# Side-chain substitutions in a minibinder against an Hpt domain

The starting design is a 66-residue helical minibinder modelled against an Hpt domain-containing protein from Lutimaribacter. The target sequence may represent just one domain of that protein.

Target: MKTAEARDTSGQLEQAIEGLRQKFLRELDERIFAFEDAMAQIRNGSNTQHALRHIHAMAHKQAGIAPSLGFAQIGEISRDLEGKIEKTLSDPDCAEKHQAWHKSLELLLDEMEQQLPDLA

Starting binder: MLEEVRRLTPEERRRLRAFVEEFSAGRPMAAYRIMKATPSEELRRLMPVFRRAVRKRGAEAVRALV

Co-folded model of the target and the binder:
Amino acid sequence: MKTAEARDTSGQLEQAIEGLRQKFLRELDERIFAFEDAMAQIRNGSNTQHALRHIHAMAHKQAGIAPSLGFAQIGEISRDLEGKIEKTLSDPDCAEKHQAWHKSLELLLDEMEQQLPDLA
Amino acid sequence: MLEEVRRLTPEERRRLRAFVEEFSAGRPMAAYRIMKATPSEELRRLMPVFRRAVRKRGAEAVRALV
């Protein structure tokens, strides 16, 4: 008897992916604050190179994870940010390169915030 | 959001004010810790709204609301 004893393998996979998606969303606030913190360190001139590398690591991880969970836009902007940080690390006194990653991070934060519950 | 702020106890309002001040002072992870340590789920949900407001409108405008 197929319906009582068999499990739908496609349904099990969908449940597993949904679980990972919900975990990604639950941790989204912490990632937003971590990006904000690294950005503040750079603005204040504290540990700029270290903070840029931290943004890079977070963007790299998010670019790898987000698309497979259905967050294609977050993934795309994260990948763009990653590349801009790499260029900035290679030329850290260039104001235009700092403007470029900063604009990308602002777009990323806007996109991430759109996935958060609205209390209004 | 003024209605939600009006319903806060004096302690809850002090926590929200501290959250806004830490974030505005360039210490977002300290603000995050305040949020996570806040027992009220309603207040914890309100804090990201104020964070977004600080980012978009500036700290001075948001301080006036708290």

Binder helices 2 and 3 gather Phe19, Phe23, Met29, Tyr32 and Met35 around the target's Phe33, with the binder's Pro28 against target Glu36, Asp37 and Ala40. From helix 4, Arg51, Arg52, Arg55 and Lys56 face an acidic surface that includes the target's Glu106, Asp110 and Glu113.

All structures and binding effects here are computed, and would need experiments to confirm them. Each variant is compared with the parent sequence, meaning the best design up to that point.

## Gly26 to Gln

Replacing Gly26 with Gln is disfavored by the calculation. This binder loop glycine only grazes the target's Ala40, and with glutamine the complex cannot be placed reliably. The loop may need glycine's backbone freedom, or may lack room for a side chain.

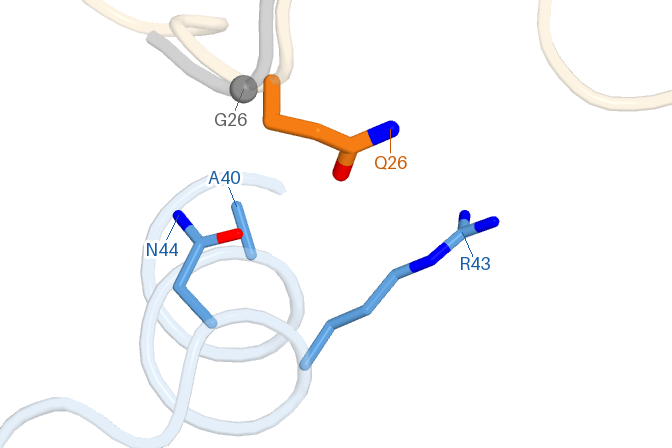
Gly26 to Gln near target Ala40, Arg43 and Asn44, with the old residue in gray, the new one in orange and the target's residues in blue. Throughout, dashed lines are the polar contacts of just the one model drawn; the discussion ignores those that don't recur across predictions.

## Ala31 to Arg and Leu46 to Lys

Together, Ala31 to Arg and Leu46 to Lys are predicted to destabilize the complex greatly. Ala31 in helix 3 brushes target Phe33, Leu46 in helix 4 brushes target Leu119, and the variant has no dependable binding mode. Both substitutions put charge into nonpolar positions, so either could be responsible.

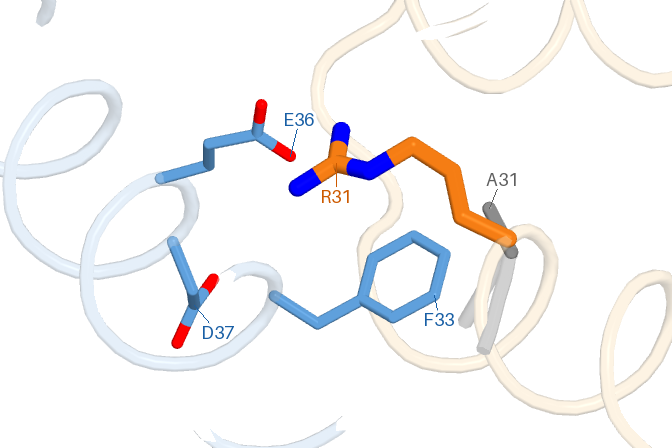
Ala31 to Arg, with target Phe33, Glu36 and Asp37.

## Phe19 to Trp

The Phe19 to Trp variant is inferior by the score. In the parent, this helix 2 ring rests against the target's Phe33; with tryptophan, the docking becomes uncertain. The larger indole may fit poorly among the surrounding side chains.

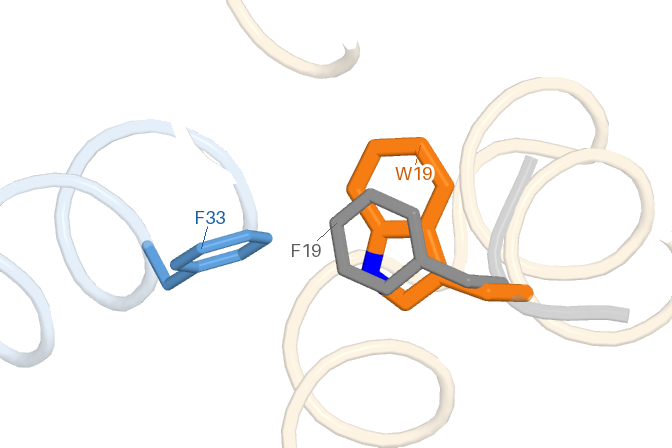
Phe19 to Trp beside target Phe33.

## Glu4 to Asp and Phe19 to Tyr

The calculation disfavors Glu4 to Asp combined with Phe19 to Tyr. Position 4, in helix 1, makes no lasting target contact either way, and Tyr19 still meets target Phe33, so the contacts do not explain the loss. A poorly accommodated hydroxyl or aspartate's weaker helix propensity could contribute.

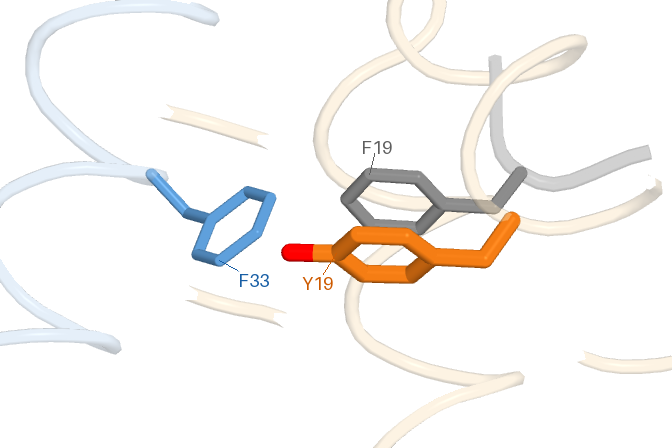
Phe19 to Tyr beside target Phe33.

## Leu46 to Val

Leu46 to Val leaves the score essentially unchanged, and the parent is retained. The shorter side chain gives up a faint touch on target Leu119, while the binder's Arg45 gains a salt bridge to target Asp118. These changes may offset each other, or may both matter little.

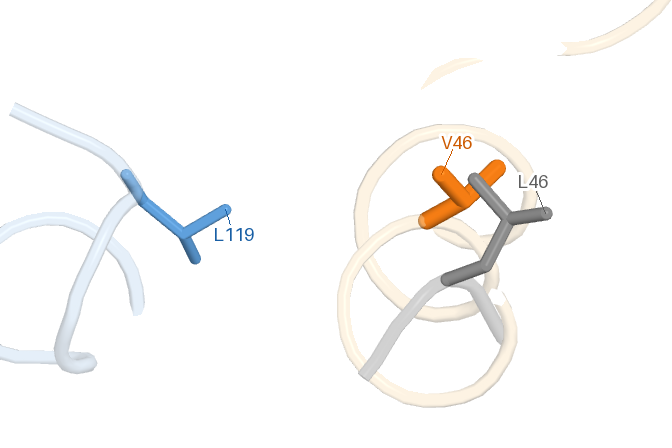
Leu46 to Val near target Leu119.

## Arg55 to Leu

Changing Arg55 to Leu is strongly disfavored by the calculation. From helix 4, the arginine forms salt bridges with the target's Glu36, Glu106, Asp110 and Glu113 and lies against its Leu109. Leucine yields no trustworthy complex, probably because it offers nonpolar contact but nothing to balance those carboxylates.

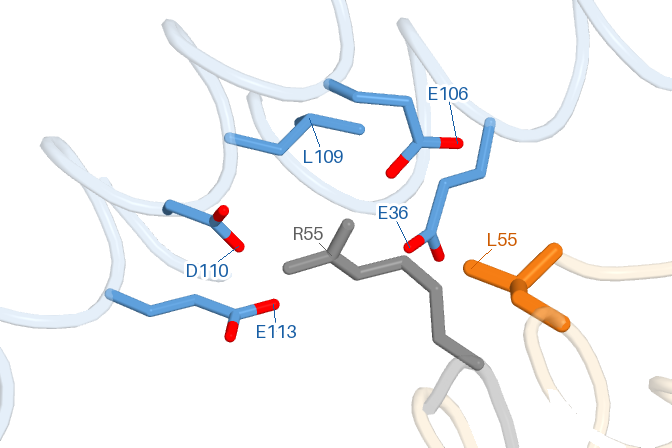
Arg55 to Leu among target Glu36, Glu106, Leu109, Asp110 and Glu113.

## Phe23 to Thr and Arg45 to Leu

With Phe23 to Thr and Arg45 to Leu, the design is far inferior by the score, and its placement is unresolved. Phe23 in helix 2 covers target Phe33 and Glu36, whereas Arg45 has no persistent target contact in the parent. Losing the ring is the likelier cause, though the pair cannot establish that.

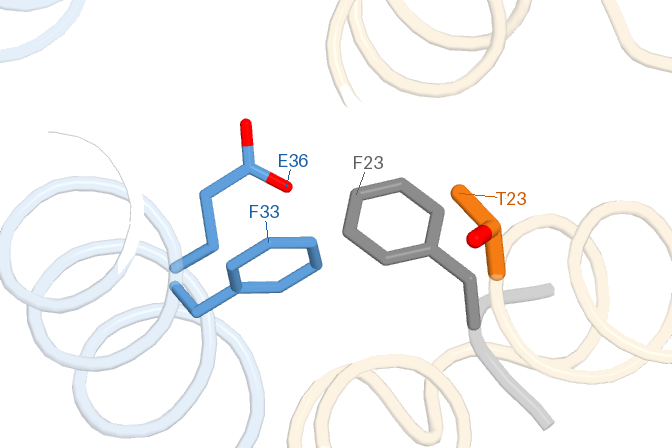
Phe23 to Thr, with target Phe33 and Glu36.

## Gly26 to Trp and Tyr32 to Val

Pairing Gly26 to Trp with Tyr32 to Val is predicted to destabilize the complex severely. Tyr32 in helix 3 leans on target Glu30 and Phe33, and valine has much less reach. Tryptophan also adds bulk to the loop near target Ala40. No reliable arrangement emerges, and both changes are suspects.

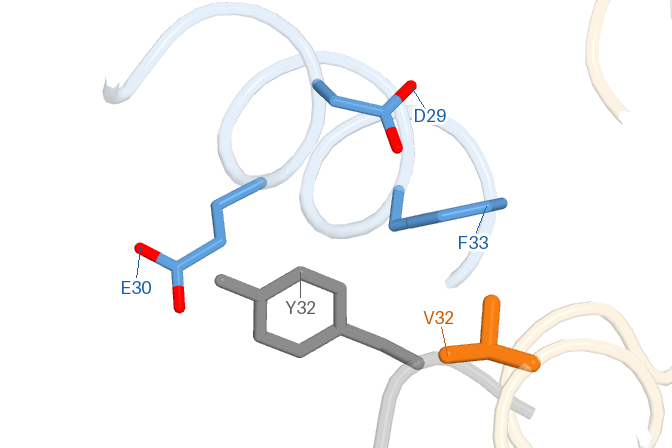
Tyr32 to Val facing target Asp29, Glu30 and Phe33.

## Tyr32 to Glu and Arg55 to Leu

Tyr32 to Glu plus Arg55 to Leu is heavily disfavored by the calculation, with no settled binding geometry. The glutamate replaces an aromatic contact with negative charge near target Glu30. Since Leu55 alone is already very costly, this says little about position 32.

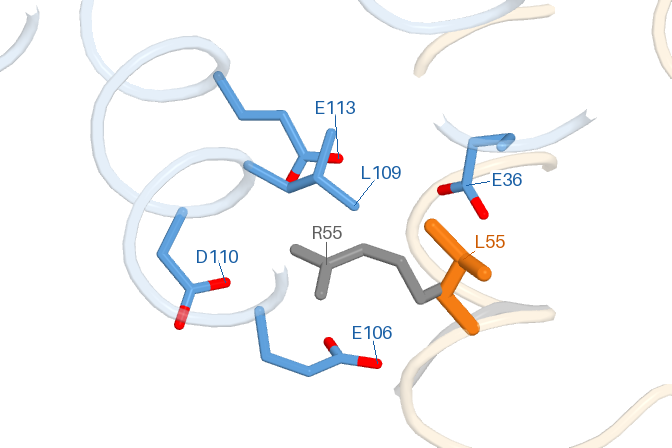
Arg55 to Leu, laid onto the parent's pose, with target Glu36, Glu106, Leu109, Asp110 and Glu113.

## Ala64 to Pro

Ala64 to Pro is favored by the calculation and becomes part of the parent sequence. Neither residue maintains contact with the target from this position near the end of helix 5, so no direct interaction explains the gain. Proline might alter how the binder's tail sits.

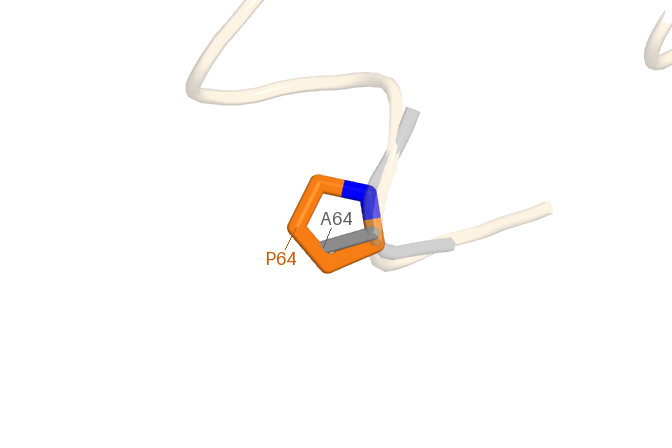
Ala64 to Pro, with no target residue close enough to be drawn.

## Phe23 to Asn and Arg55 to Ile

Relative to the Pro64 parent, Phe23 to Asn with Arg55 to Ile is much inferior by the score. The variant removes both the ring against target Phe33 and the charge in the acidic cluster, and cannot be docked with assurance. Their separate costs are unknown.

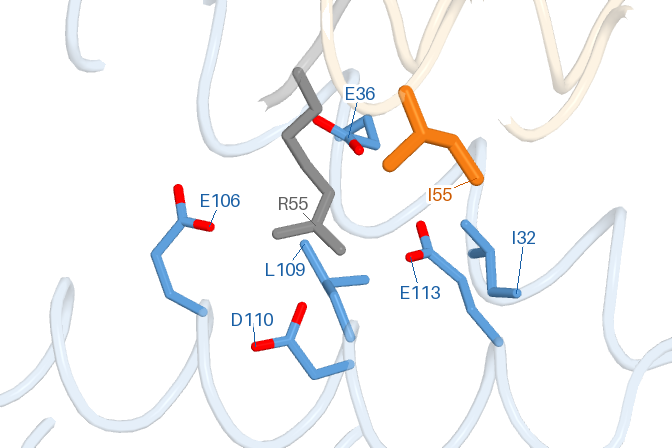
Arg55 to Ile, laid onto the parent's pose, with target Ile32, Glu36, Glu106, Leu109, Asp110 and Glu113.

## Met35 to Asn and Lys56 to Tyr

A large destabilization is predicted for Met35 to Asn with Lys56 to Tyr. In the parent, Met35 in helix 3 contacts target Asp29 and Phe33, and Lys56 in helix 4 pairs with target Asp110. The variant's orientation is uncertain, which could reflect lost nonpolar packing, lost charge or both.

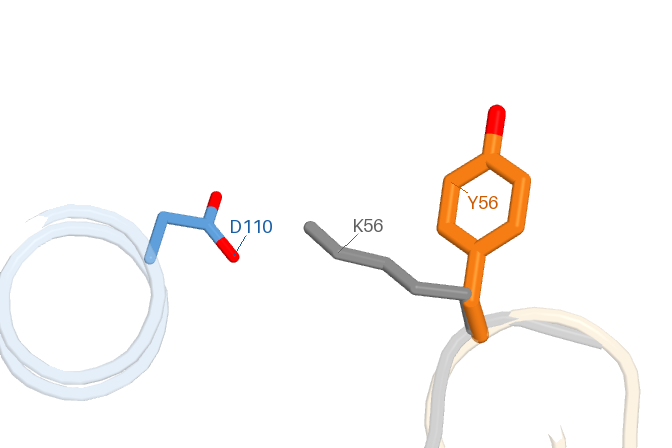
Lys56 to Tyr, laid onto the parent's pose, beside target Asp110.

## Phe23 to Tyr and Pro64 to Ala

Phe23 to Tyr, together with the reversion of Pro64 to Ala, is inferior by the score. Tyr23 keeps contact with target Glu36 and hydrogen-bonds to it, but loses target Phe33. The binder's Arg51 also gains a salt bridge to that glutamate, and its Val49 meets target Leu119. Undoing the favorable proline could account for the loss, so the tyrosine's own effect remains open.

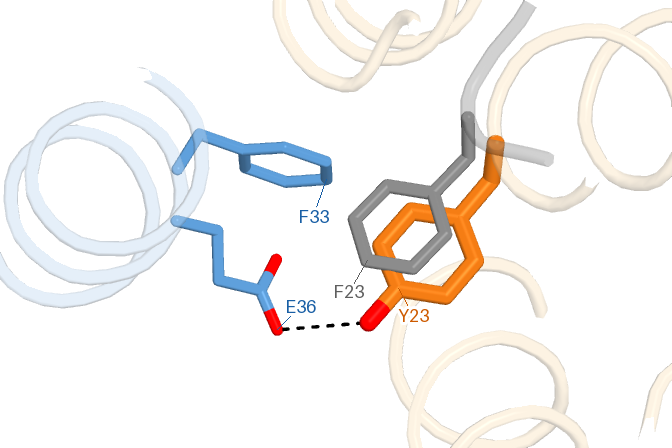
Phe23 to Tyr, with target Phe33 and Glu36.

## Pro28 to Leu and Arg55 to His

The calculation strongly disfavors Pro28 to Leu with Arg55 to His, and finds no convincing complex. Pro28, early in helix 3, sits against target Glu36 and Asp37 in the parent. Histidine is shorter than arginine and mostly neutral, so it probably cannot sustain the salt bridges, although Leu28 may add its own cost.

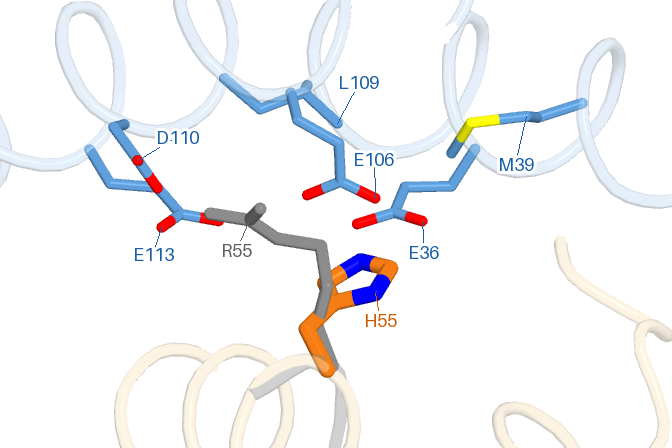
Arg55 to His, laid onto the parent's pose, with target Glu36, Met39, Glu106, Leu109, Asp110 and Glu113.

## Ala61 to Pro

The Ala61 to Pro variant is far inferior by the score. Ala61 has no stable target contact, yet the substitution leaves the binding mode in doubt. Proline lacks a backbone amide hydrogen and may disrupt helix 5 here, disturbing the interface indirectly.

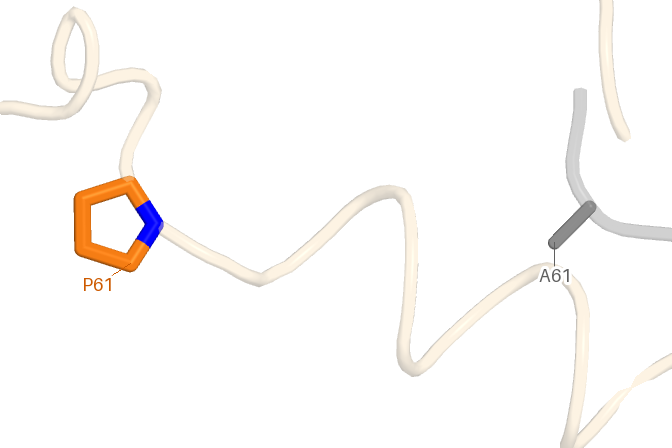
Ala61 to Pro, laid onto the parent's pose, with no target residue close enough to be drawn.

## Ala59 to Pro

Ala59 to Pro is about neutral in the calculation and is not carried forward. Position 59 remains outside the interface, while the binder's Val49 picks up contact with target Leu119. This site is at the start of helix 5, where proline is generally easier to accommodate.

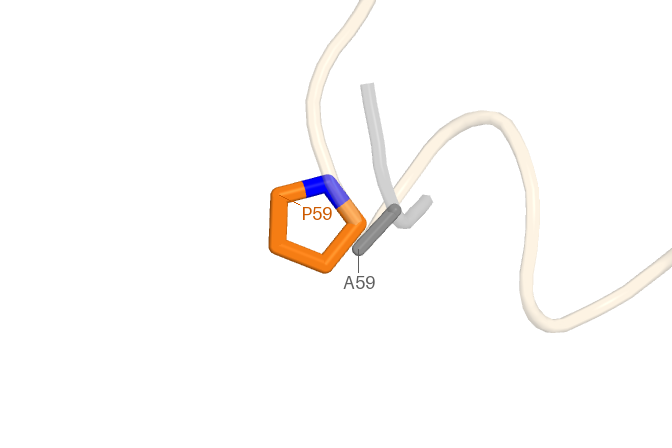
Ala59 to Pro, with no target residue close enough to be drawn.

## Tyr32 to Leu

Tyr32 to Leu is predicted to destabilize the complex sharply. In this parent the tyrosine spans target Asp29, Glu30 and Phe33, whereas leucine gives no reliable docking. Hydrophobicity alone appears insufficient; the ring's flat shape, its reach or its hydroxyl may be needed.

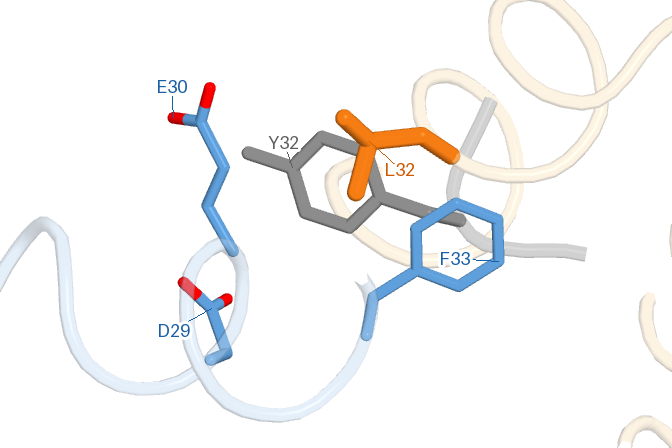
Tyr32 to Leu facing target Asp29, Glu30 and Phe33.

## Tyr32 to Asn and Arg55 to Glu

Combining Tyr32 to Asn with Arg55 to Glu is strongly disfavored by the calculation. Asparagine removes the ring next to target Phe33, and glutamate likely turns attraction to the acidic cluster into repulsion. The binder has no well-defined placement, and either substitution might suffice for that.

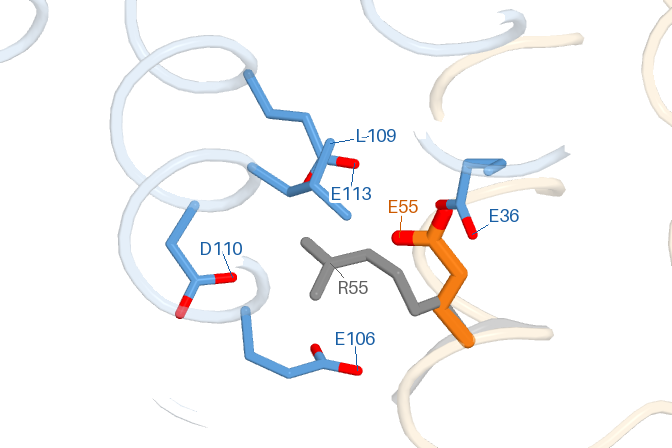
Arg55 to Glu, laid onto the parent's pose, with target Glu36, Glu106, Leu109, Asp110 and Glu113.

## Ala18 to Glu and Val49 to Gly

The variant with Ala18 to Glu and Val49 to Gly is far superior by the score and becomes the parent. Neither position, in helices 2 and 4 respectively, holds a steady target contact before or after, and the binder's Tyr32 and Met35 lose contact with target Asp29. The contacts do not explain the gain. A shift in the binder's own packing is possible, but neither substitution can be credited alone.

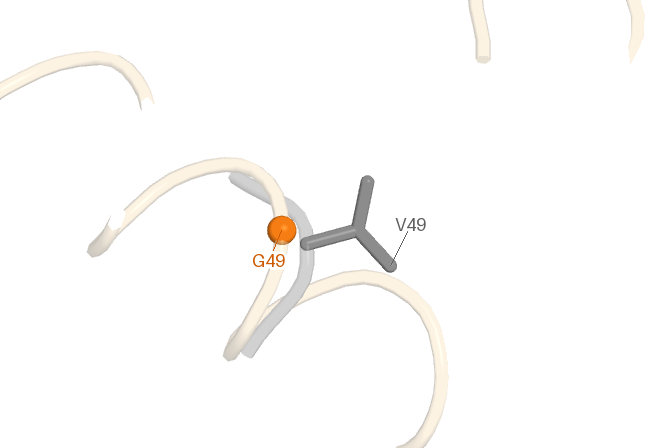
Val49 to Gly, with no target residue close enough to be drawn.

## The resulting design

The best design carries Ala18 to Glu, Val49 to Gly and Ala64 to Pro. It is far superior to the start by the score, and its interface is predicted with confidence.

Final binder: MLEEVRRLTPEERRRLREFVEEFSAGRPMAAYRIMKATPSEELRRLMPGFRRAVRKRGAEAVRPLV

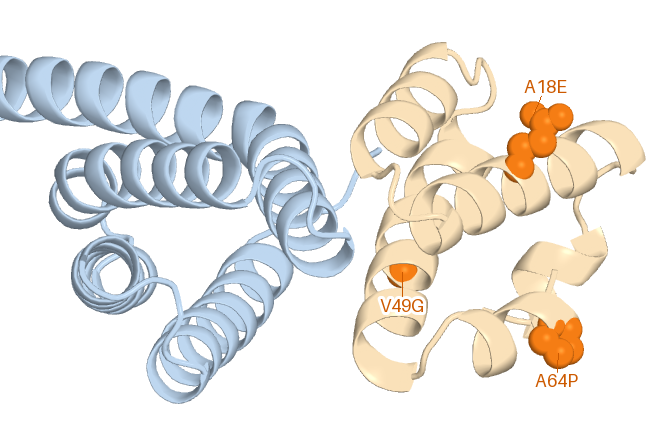
The whole final complex, with the target in pale blue, the binder in pale orange and the side chains that differ from the start as orange spheres.

## What this target wants from a binder

The predictions favor a nonpolar cradle for the target's Phe33, built from binder Phe19, Phe23, Met29, Tyr32 and Met35, with Pro28 alongside. Single substitutions support phenylalanine over tryptophan at 19, tyrosine over leucine at 32, and glycine over glutamine in the loop at 26. Evidence at 23, 28 and 35 comes only from paired changes, and Met29 is untested.

They also favor long, positive side chains facing the target's acids. Binder Arg55 is the clearest case, bridging target Glu36, Glu106, Asp110 and Glu113; every variant that replaces it fares far worse. In the final model, binder Arg51 pairs with target Asp29 and Glu113, Arg52 with Glu113, and Lys56 with Asp110.

The calculations argue against shrinking the binder's aromatic contacts, removing the charge at 55 or placing proline at 61. They favor keeping the contact residues intact, along with Pro64 and the Glu18 and Gly49 pair, all of which lie outside the modelled interface.